# Side-chain replacements in a minibinder for phosphohistidine phosphatase

The target is a phosphohistidine phosphatase from the Bacteroidota/Chlorobiota group.

Target sequence: MKQIYFIRHAKSDWSNPQLNDHERPLNKRGMKDAPLMAEIMQKSGISPDAIFSSTAKRAFTTAEIFFRYFPKAHLVAVPELYHANEITLQDFITYTDNKYNTIFIIAHNPGLNFFCSFYPEFSLPNIPTTGVIGIEADIDNWTDFNIKKSRIILEDYPKKHK

Starting binder sequence: MTEEDQRKVYRLIFKLLAYADKNPEYKNLVIFISFKDGKYQVLLDLYDEKKPGSYVRIADKDLTLDEFEEYVNKLLQ

Computed backbone of the complex, before any changes:
């Protein structure tokens, strides 16, 4: 069994319109929501082997916060996850090393939302910031990953816990 | 960046992670890869669990894909 947890980056700060999108930081709510969700996942017994992130400042800051709760995981940022669409997400998943059984992917909408919309269990109109979608796949090798061999096992987000 | 290039980058990343798993001096390796103008910026940091938020930069390279492969292979020796 393989598990993927998609995490939409935490809430960003829009107060500086001069910033390049890639460099936009988290706001105060994002800085509170990221550790909230990381702690909830940790206490529920979820444990990643690796945390993969978009290089965007808001995504990587979210990933660094999660990494503090899961320090045995590897932390890797890659440019391909910046505004990745559903096809890119699928490809990224299939190239994961088979020794990893549970991975986190911190990325962006609309790509995350569109990928998850292919699952009949997906119930959210939109994955909110710091929202977590857990997927379990009945596969031995990541190269065999596809939606038909997997199901959503978790839909969680900060507002559920406030 | 082509799909073949991306696959090669992923394989190089997993080689680095496997090396880190076997070498105490590379414990808690953090990898940040960006791509600009045909080159990869490869940032490698060591995270200190005993000092949260404390990173030590051990590599900051601007590499073609072939140079990135050579760099990783050299580390694995």
């Amino acid at each position: 069994m393989k598990q993927i947890y998609f995490i939409r980056h935490a809430k960003s700060d829009w107060s500086n319109p001069q910033l390049n999108d890639h460099e936009r930081p988290l706001n105060k709510r994002g800085m509170k929501d990221a550790p909230l969700m990381a702690e909830i996942m940790q206490k529920s017994g979820i444990s990643p082997d690796a945390i993969f992130s978009s290089t965007a400042k808001r995504a990587f800051t979210t990933a660094e916060i999660f990494f503090r709760y899961f320090p045995k995981a590897h932390l890797v940022a890659v440019p391909e996850l910046y505004h990745a669409n559903e096809i890119t997400l699928q490809d990224f998943i299939t190239y994961t090393d088979n020794k990893y059984n549970t991975i986190f992917i911190i990325a962006h909408n609309p790509g995350l939302n569109f990928f998850c919309s292919f699952y009949p269990e997906f119930s959210l109109p939109n994955i909110p910031t710091t929202g977590v979608i857990g997927i379990e796949a009945d596969i031995d090798n990541w190269t065999d990953f596809n939606i038909k061999k997997s199901r959503i096992i978790l839909e969680d987000y900060p507002k559920k816990h406030k | 960046m082509t799909e073949e290039d991306q696959r090669k980058v992923y394989r190089l990343i997993f080689k680095l992670l496997a090396y880190a798993d076997k070498n105490p001096e590379y414990k808690n390796l953090v990898i940040f890869i960006s791509f600009k103008d045909g080159k990869y910026q490869v940032l490698l940091d060591l995270y200190d669990e005993k000092k949260p938020g404390s990173y030590v930069r051990i590599a900051d390279k601007d590499l073609t894909l072939d140079e990135f492969e050579e760099y990783v292979n050299k580390l694995l020796q």

Every structure and outcome here is a computed prediction, not a measurement.

## Variant 1: F14L and N28H

Binder Phe14, on the first helix, nestles among target Phe52, Tyr95, Thr96, Asp97 and Tyr100. Binder Asn28, on the first strand, grazes target Pro71. Replacing both gives a large predicted loss, so the starting design remains the parent sequence.

His28 hydrogen-bonds to the Pro71 backbone, but Leu14 only brushes Tyr95 and Asp97. Leucine probably cannot cover this aromatic pocket as a flat ring does.

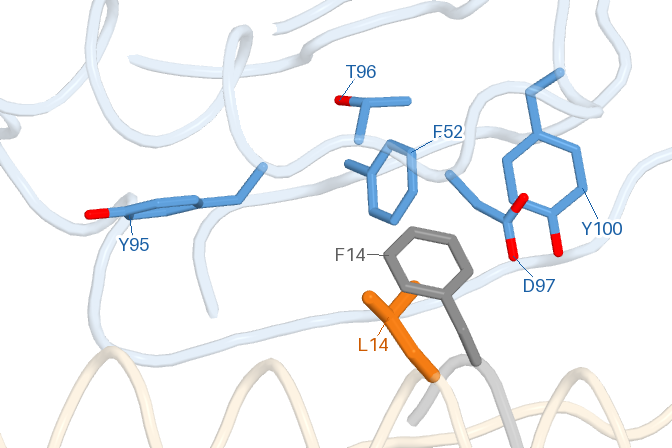
F14L, with the old side chain in gray, the new in orange, and target Phe52, Tyr95, Thr96, Asp97 and Tyr100 in blue. Each close-up shows one of several predicted models, with close polar atoms joined by dashes; the text follows the consensus of the predictions, so the two can differ.

## Variant 2: F14I and F32W

Binder Phe14 now changes alongside first-strand Phe32, which rests on target Thr55, Phe60 and Ala77. The variant greatly underperforms in silico.

Trp32 keeps those partners, while Ile14 retains only target Asp97. An underfilled pocket is the likely cost, even though binder Tyr10 now reaches target Phe52 and Thr96.

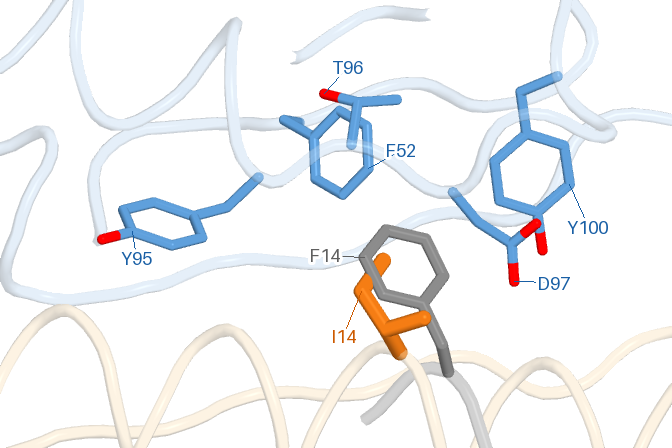
F14I beside target Phe52, Tyr95, Asp97 and Tyr100.

## Variant 3: E3D and I31F

Binder Glu3, early in the helix, lies near the like-charged target Asp91. Binder Ile31 pairs its strand backbone with target Leu75 and Ala77 and touches Val76. A large predicted loss follows.

Asp3 has no lasting contact. Phe31 preserves the pairing, but binder Ile13 leaves Val76. The ring may crowd its neighbors, although the contacts offer no clear explanation.

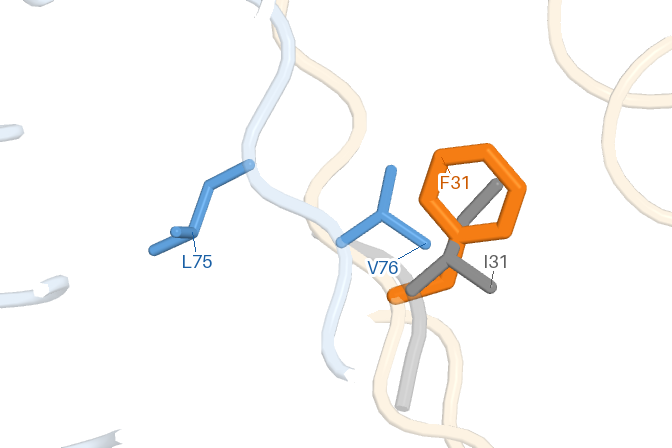
I31F beside target Leu75 and Val76.

## Variant 4: Q6F and F14W

On the binder helix, Gln6 touches target Glu80 and Phe14 fills the aromatic pocket. Enlarging both produces a predicted loss.

Each keeps its partners, and Trp14 adds a hydrogen bond to the backbone of target Tyr95. Contacts alone do not explain the result; tryptophan may fit awkwardly, or Phe6 may suit an acidic neighbor poorly.

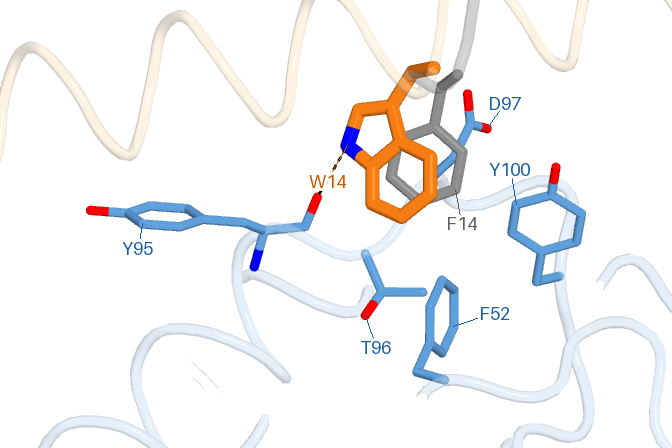
F14W among target Phe52, Tyr95 and Tyr100.

## Variant 5: R7L and F32T

Binder Arg7, in the helix, lies against target Tyr95 and hydrogen-bonds to it, while binder Phe32 covers target Thr55, Phe60 and Ala77. The predicted loss is large.

No reliable bound arrangement emerges. Losing either the arginine's hydrogen bond or the ring's broad surface could be responsible.

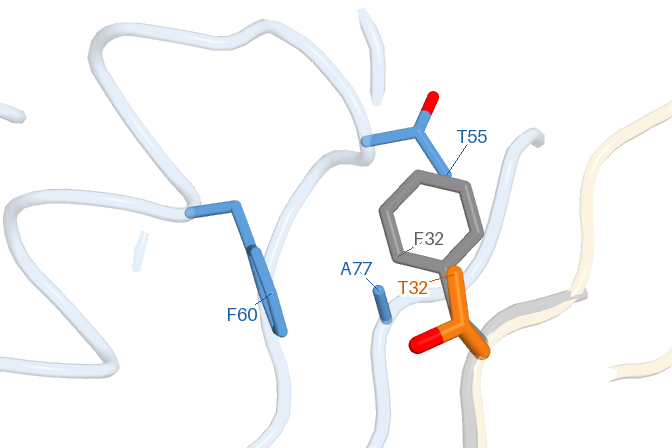
F32T with target Thr55, Phe60 and Ala77.

## Variant 6: D21W and V30A

Binder Asp21, late in the helix, hydrogen-bonds to target His74 and forms a salt bridge with Lys99. The binder's first-strand Val30 touches target Phe67 and Leu75. In silico, this variant underperforms severely.

Its placement on the target is uncertain. Removing a complementary charge and shrinking a nonpolar contact may both contribute.

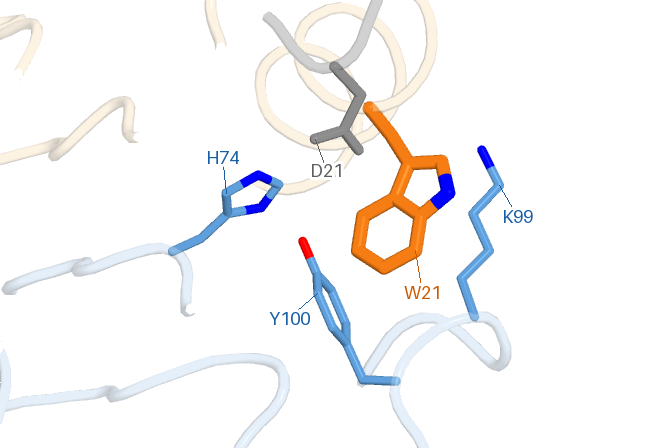
D21W with target His74, Lys99 and Tyr100.

## Variant 7: N28M and V30Y

Binder Asn28 skims target Pro71, and binder Val30 meets target Phe67 and Leu75. Larger residues here bring a large predicted loss.

Met28 contacts Phe67 and Pro71, while Tyr30 keeps Leu75 but exchanges Phe67 for target Phe60. Tyrosine may be too bulky here, though neither replacement is tested alone.

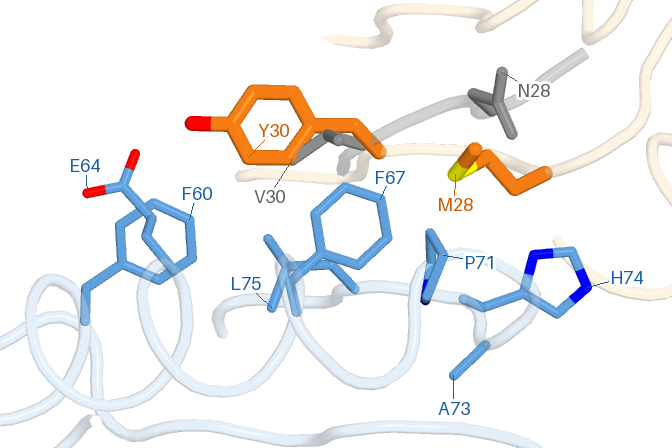
V30Y and N28M near target Phe60, Phe67, Pro71 and Leu75.

## Variant 8: L17Q and N28I

The binder's helical Leu17 sits against target His74, Val76 and Tyr100, whereas its Asn28 scarcely reaches target Pro71. The pair underperforms by a wide margin in silico.

The model settles on no trustworthy pose. Burying a polar amide in place of leucine is a plausible cause.

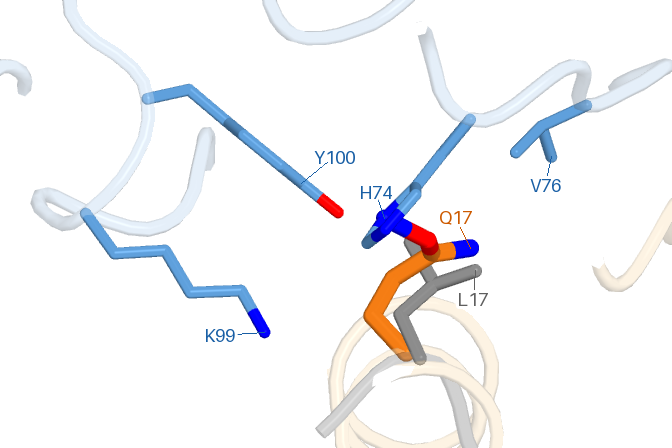
L17Q with target His74, Val76, Lys99 and Tyr100.

## Variant 9: Q6G and R7W

Binder Gln6 and Arg7 contact target Glu80 and Tyr95, respectively. Their replacement leads to a large predicted loss.

New contacts cannot be assigned with confidence. Glycine may weaken the helix, and tryptophan may fail to reproduce arginine's polar interactions.

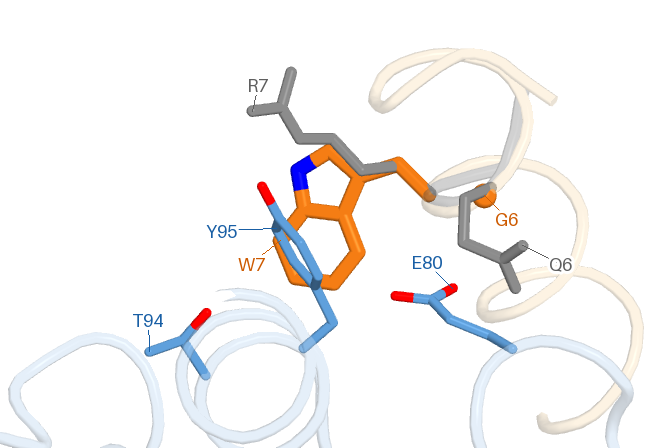
R7W and Q6G, overlaid on the parent pose, near target Glu80, Thr94 and Tyr95.

## Variant 10: Q6E and L46Q

Binder Gln6 touches target Glu80, while Leu46, on the binder's second strand, has no persistent target contact. The result is a large predicted loss.

Glu6 puts a negative charge beside Glu80, probably causing repulsion. Gln46 stays off the interface but might disturb the binder's own fold.

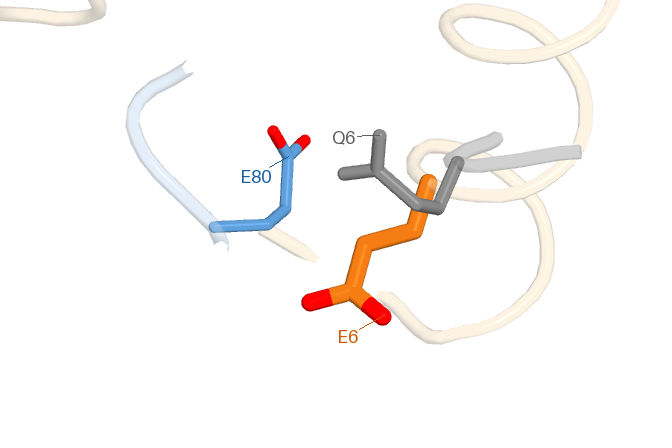
Q6E beside target Glu80.

## Variant 11: Q6R and F32Y

Binder Gln6 adjoins target Glu80, and binder Phe32 lies on target Thr55, Phe60 and Ala77. The variant roughly ties in silico and is not kept.

Arg6 adds a salt bridge to target Asp91, and Tyr32 a hydrogen bond to the Thr55 backbone. The cost of stripping water from these groups may offset their new bonds.

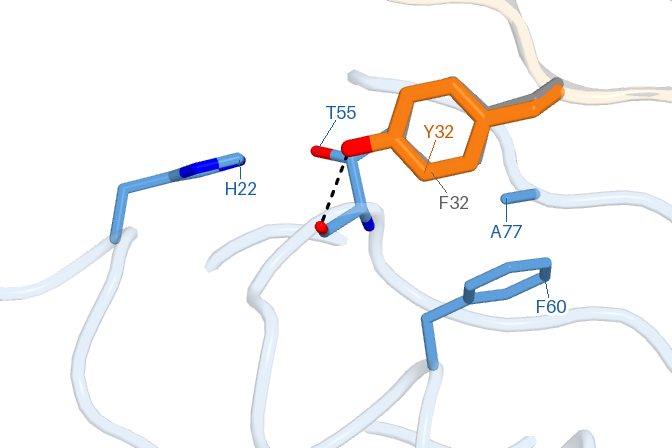
F32Y with target His22, Thr55, Phe60 and Ala77.

## Variant 12: Q6R and L17A

Binder Gln6, beside target Glu80, changes together with binder Leu17, which spans target His74, Val76 and Tyr100. This combination greatly underperforms in silico.

Arg6 forms a salt bridge with Glu80, but Ala17 reaches only His74. Since Q6R is tolerated in variant 11, lost leucine packing is the likelier cause.

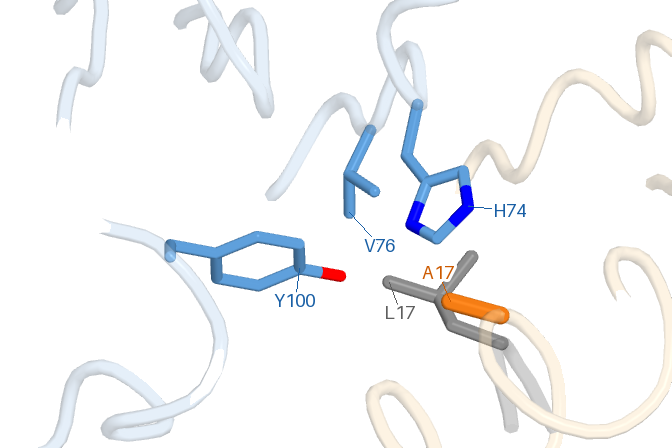
L17A beside target His74, Val76 and Tyr100.

## Variant 13: F32N and Y47F

Binder Phe32 covers target Thr55, Phe60 and Ala77, and the binder's second-strand Tyr47 touches target Phe67. A predicted loss results.

Phe47 retains its partner, whereas Asn32 keeps only Ala77. This suggests that position 32 benefits from a ring wide enough to reach Phe60.

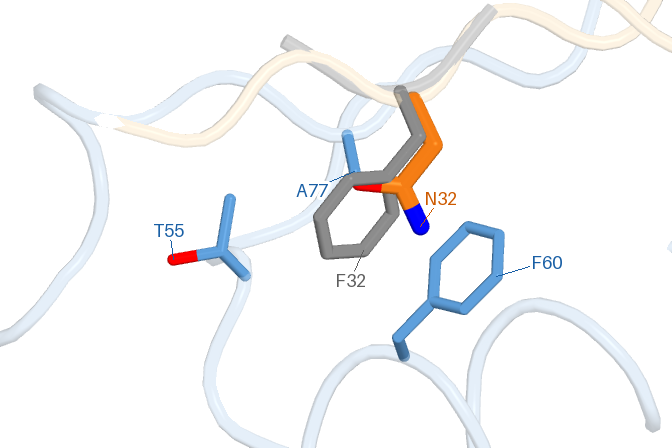
F32N with target Thr55, Phe60 and Ala77.

## Variant 14: I31L and Y47F

Binder Ile31 pairs with target Leu75 and Ala77 and touches Val76, while binder Tyr47 meets target Phe67. The prediction is essentially unchanged, and the parent sequence stays.

Leu31 preserves its contacts, and binder Leu29 adds backbone pairing with Leu75. Phe47 leaves Phe67 and binder Ile13 leaves Val76, so those contacts appear dispensable or compensated.

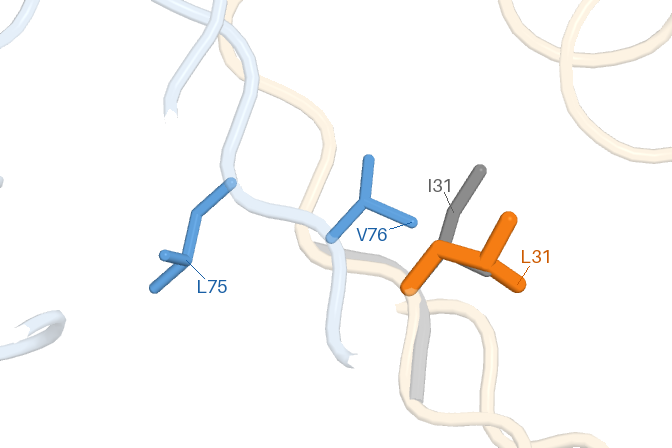
I31L beside target Leu75 and Val76.

## Variant 15: Y10F and N28R

Binder Tyr10, on the helix, rests against target Glu80, Phe92 and Tyr95, while binder Asn28 grazes target Pro71. The variant outperforms in silico and becomes the parent sequence.

Phe10 keeps its partners and adds target Asp91. Arg28 lies along target Phe67 and Pro71 and hydrogen-bonds to their backbones and those of Phe70 and Ala73. Binder Leu29 also bonds to target His74.

Arginine's long reach and hydrogen-bond donors probably suit the carbonyls where this target helix gives way to a loop. Removing the hydroxyl at position 10 may also ease burial, and the two effects cannot be separated.

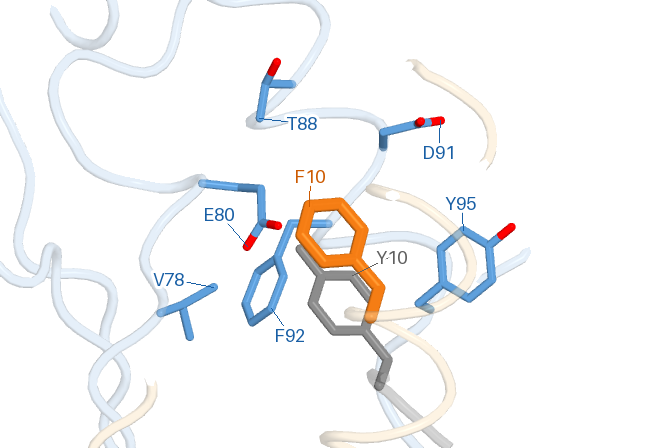
Y10F among target Glu80, Asp91, Phe92 and Tyr95.

## Variant 16: E3K and F14Q

In the new parent sequence, Glu3 has no stable target contact, and Phe14 touches target Phe52, Phe92, Tyr95, Thr96 and Tyr100. Changing both gives a predicted loss.

Lys3 forms a salt bridge with target Asp91, but Gln14 touches only target Asp97. Binder Phe10 trades Glu80 for Phe52 and Thr96 on the target, perhaps partly compensating for the missing ring.

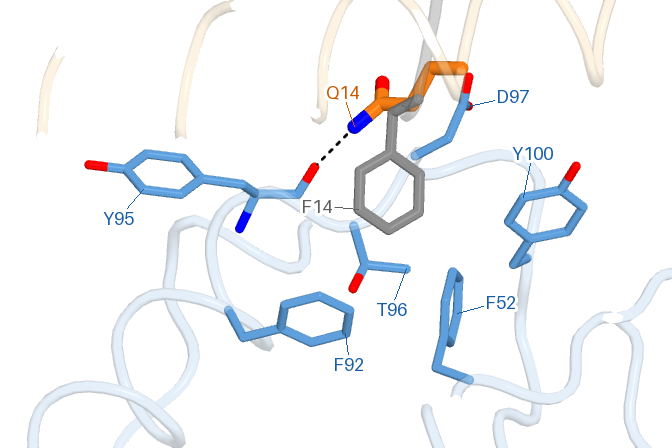
F14Q near target Phe52, Phe92, Tyr95, Asp97 and Tyr100.

## Variant 17: R7Y and F14Y

Binder Arg7 leans on target Tyr95, and binder Phe14 occupies the adjoining pocket. With tyrosine at both positions, the variant underperforms sharply in silico.

No dependable complex is predicted. The pocket may not accommodate a hydroxyl, but every variant replacing Arg7 shares this uncertain placement, so either change could be responsible.

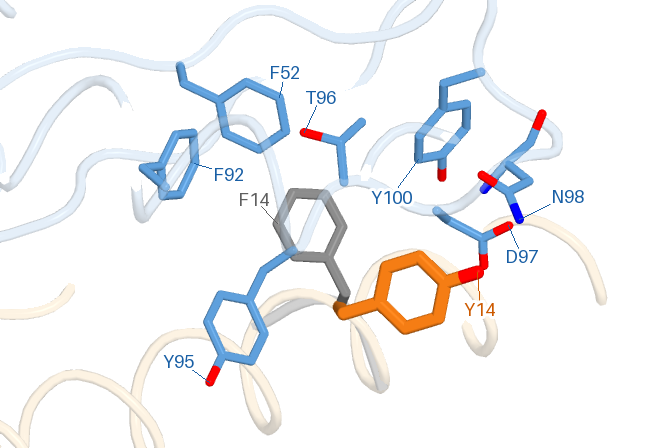
F14Y, overlaid on the parent pose, near target Phe52, Phe92, Tyr95 and Tyr100.

## Variant 18: Q6R and A20G

On the binder helix, Gln6 touches target Glu80 and Ala20 touches target His74. The predicted effect is about neutral, and neither replacement is retained.

Arg6 gains a hydrogen bond to target Thr88 and a salt bridge to Asp91, while Gly20 loses His74. These effects may cancel, or each may be small.

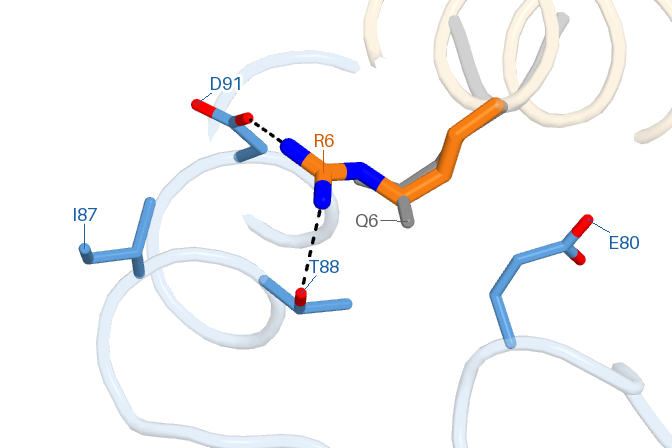
Q6R with target Glu80, Ile87, Thr88 and Asp91.

## Variant 19: L44I and D62V

Binder Leu44 and Asp62, on the second and third strands, make no sustained target contact. Replacing them yields a predicted gain, and both replacements enter the parent sequence.

Neither new residue engages the target, although binder Phe14 regains target Asp97. The contacts explain little here. Isoleucine and valine are β-branched and favor strands, so they may steady the binder's sheet.

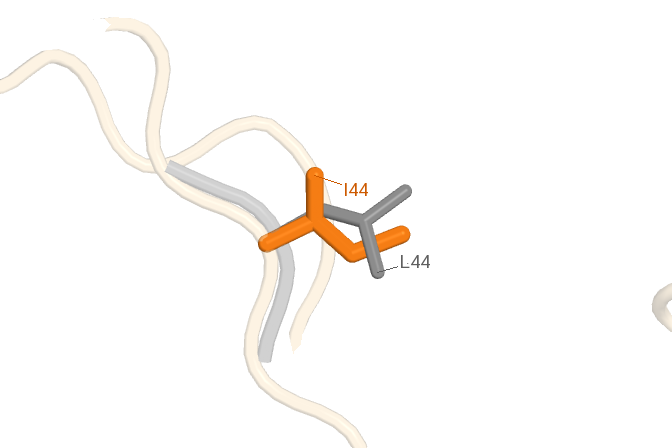
L44I, with no target residue near enough to be drawn.

## What the target wants from a binder

The best design overall is variant 19, which carries Y10F, N28R, L44I and D62V. It outperforms the start in silico and has a confidently predicted interface.

Final binder sequence: MTEEDQRKVFRLIFKLLAYADKNPEYKRLVIFISFKDGKYQVLIDLYDEKKPGSYVRIADKVLTLDEFEEYVNKLLQ

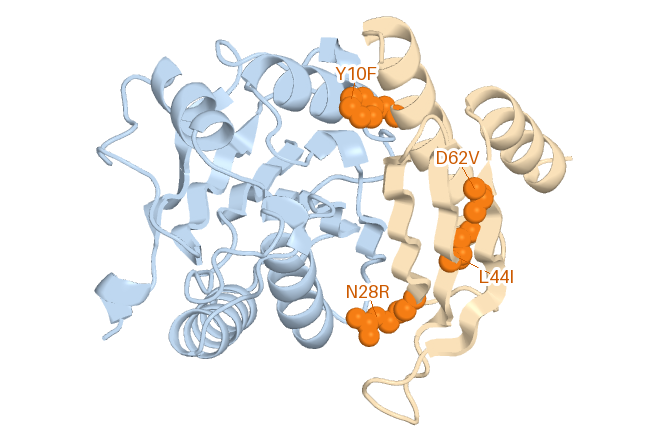
The final complex, with the target in pale blue, the binder in pale orange and side chains differing from the start as orange spheres.

On the binder helix, the predictions favor a nonpolar face. Phe14 fills the pocket around target Phe52, Tyr95 and Tyr100, flanked by an aromatic ring at position 10 and leucine at 17. Complementary charges border this face, with binder Arg7 meeting target Asp91 and Tyr95, and binder Asp21 meeting target Lys99 and His74.

On the binder's first strand, they favor backbone pairing from positions 29, 31 and 33 to target Leu75 and Ala77. The preferred side chains are arginine at 28, compact valine at 30, isoleucine or leucine at 31, and phenylalanine or tyrosine at 32. Strand-forming residues away from the interface may help as well.

The predictions argue against replacing binder Phe14, Arg7 or Asp21, placing small or polar nonaromatic residues at 17 or 32, adding rings at 30 or 31, and putting an acid at 6. An extra salt bridge does not guarantee a predicted gain. Because all replacements come in pairs, each single-position preference remains an inference.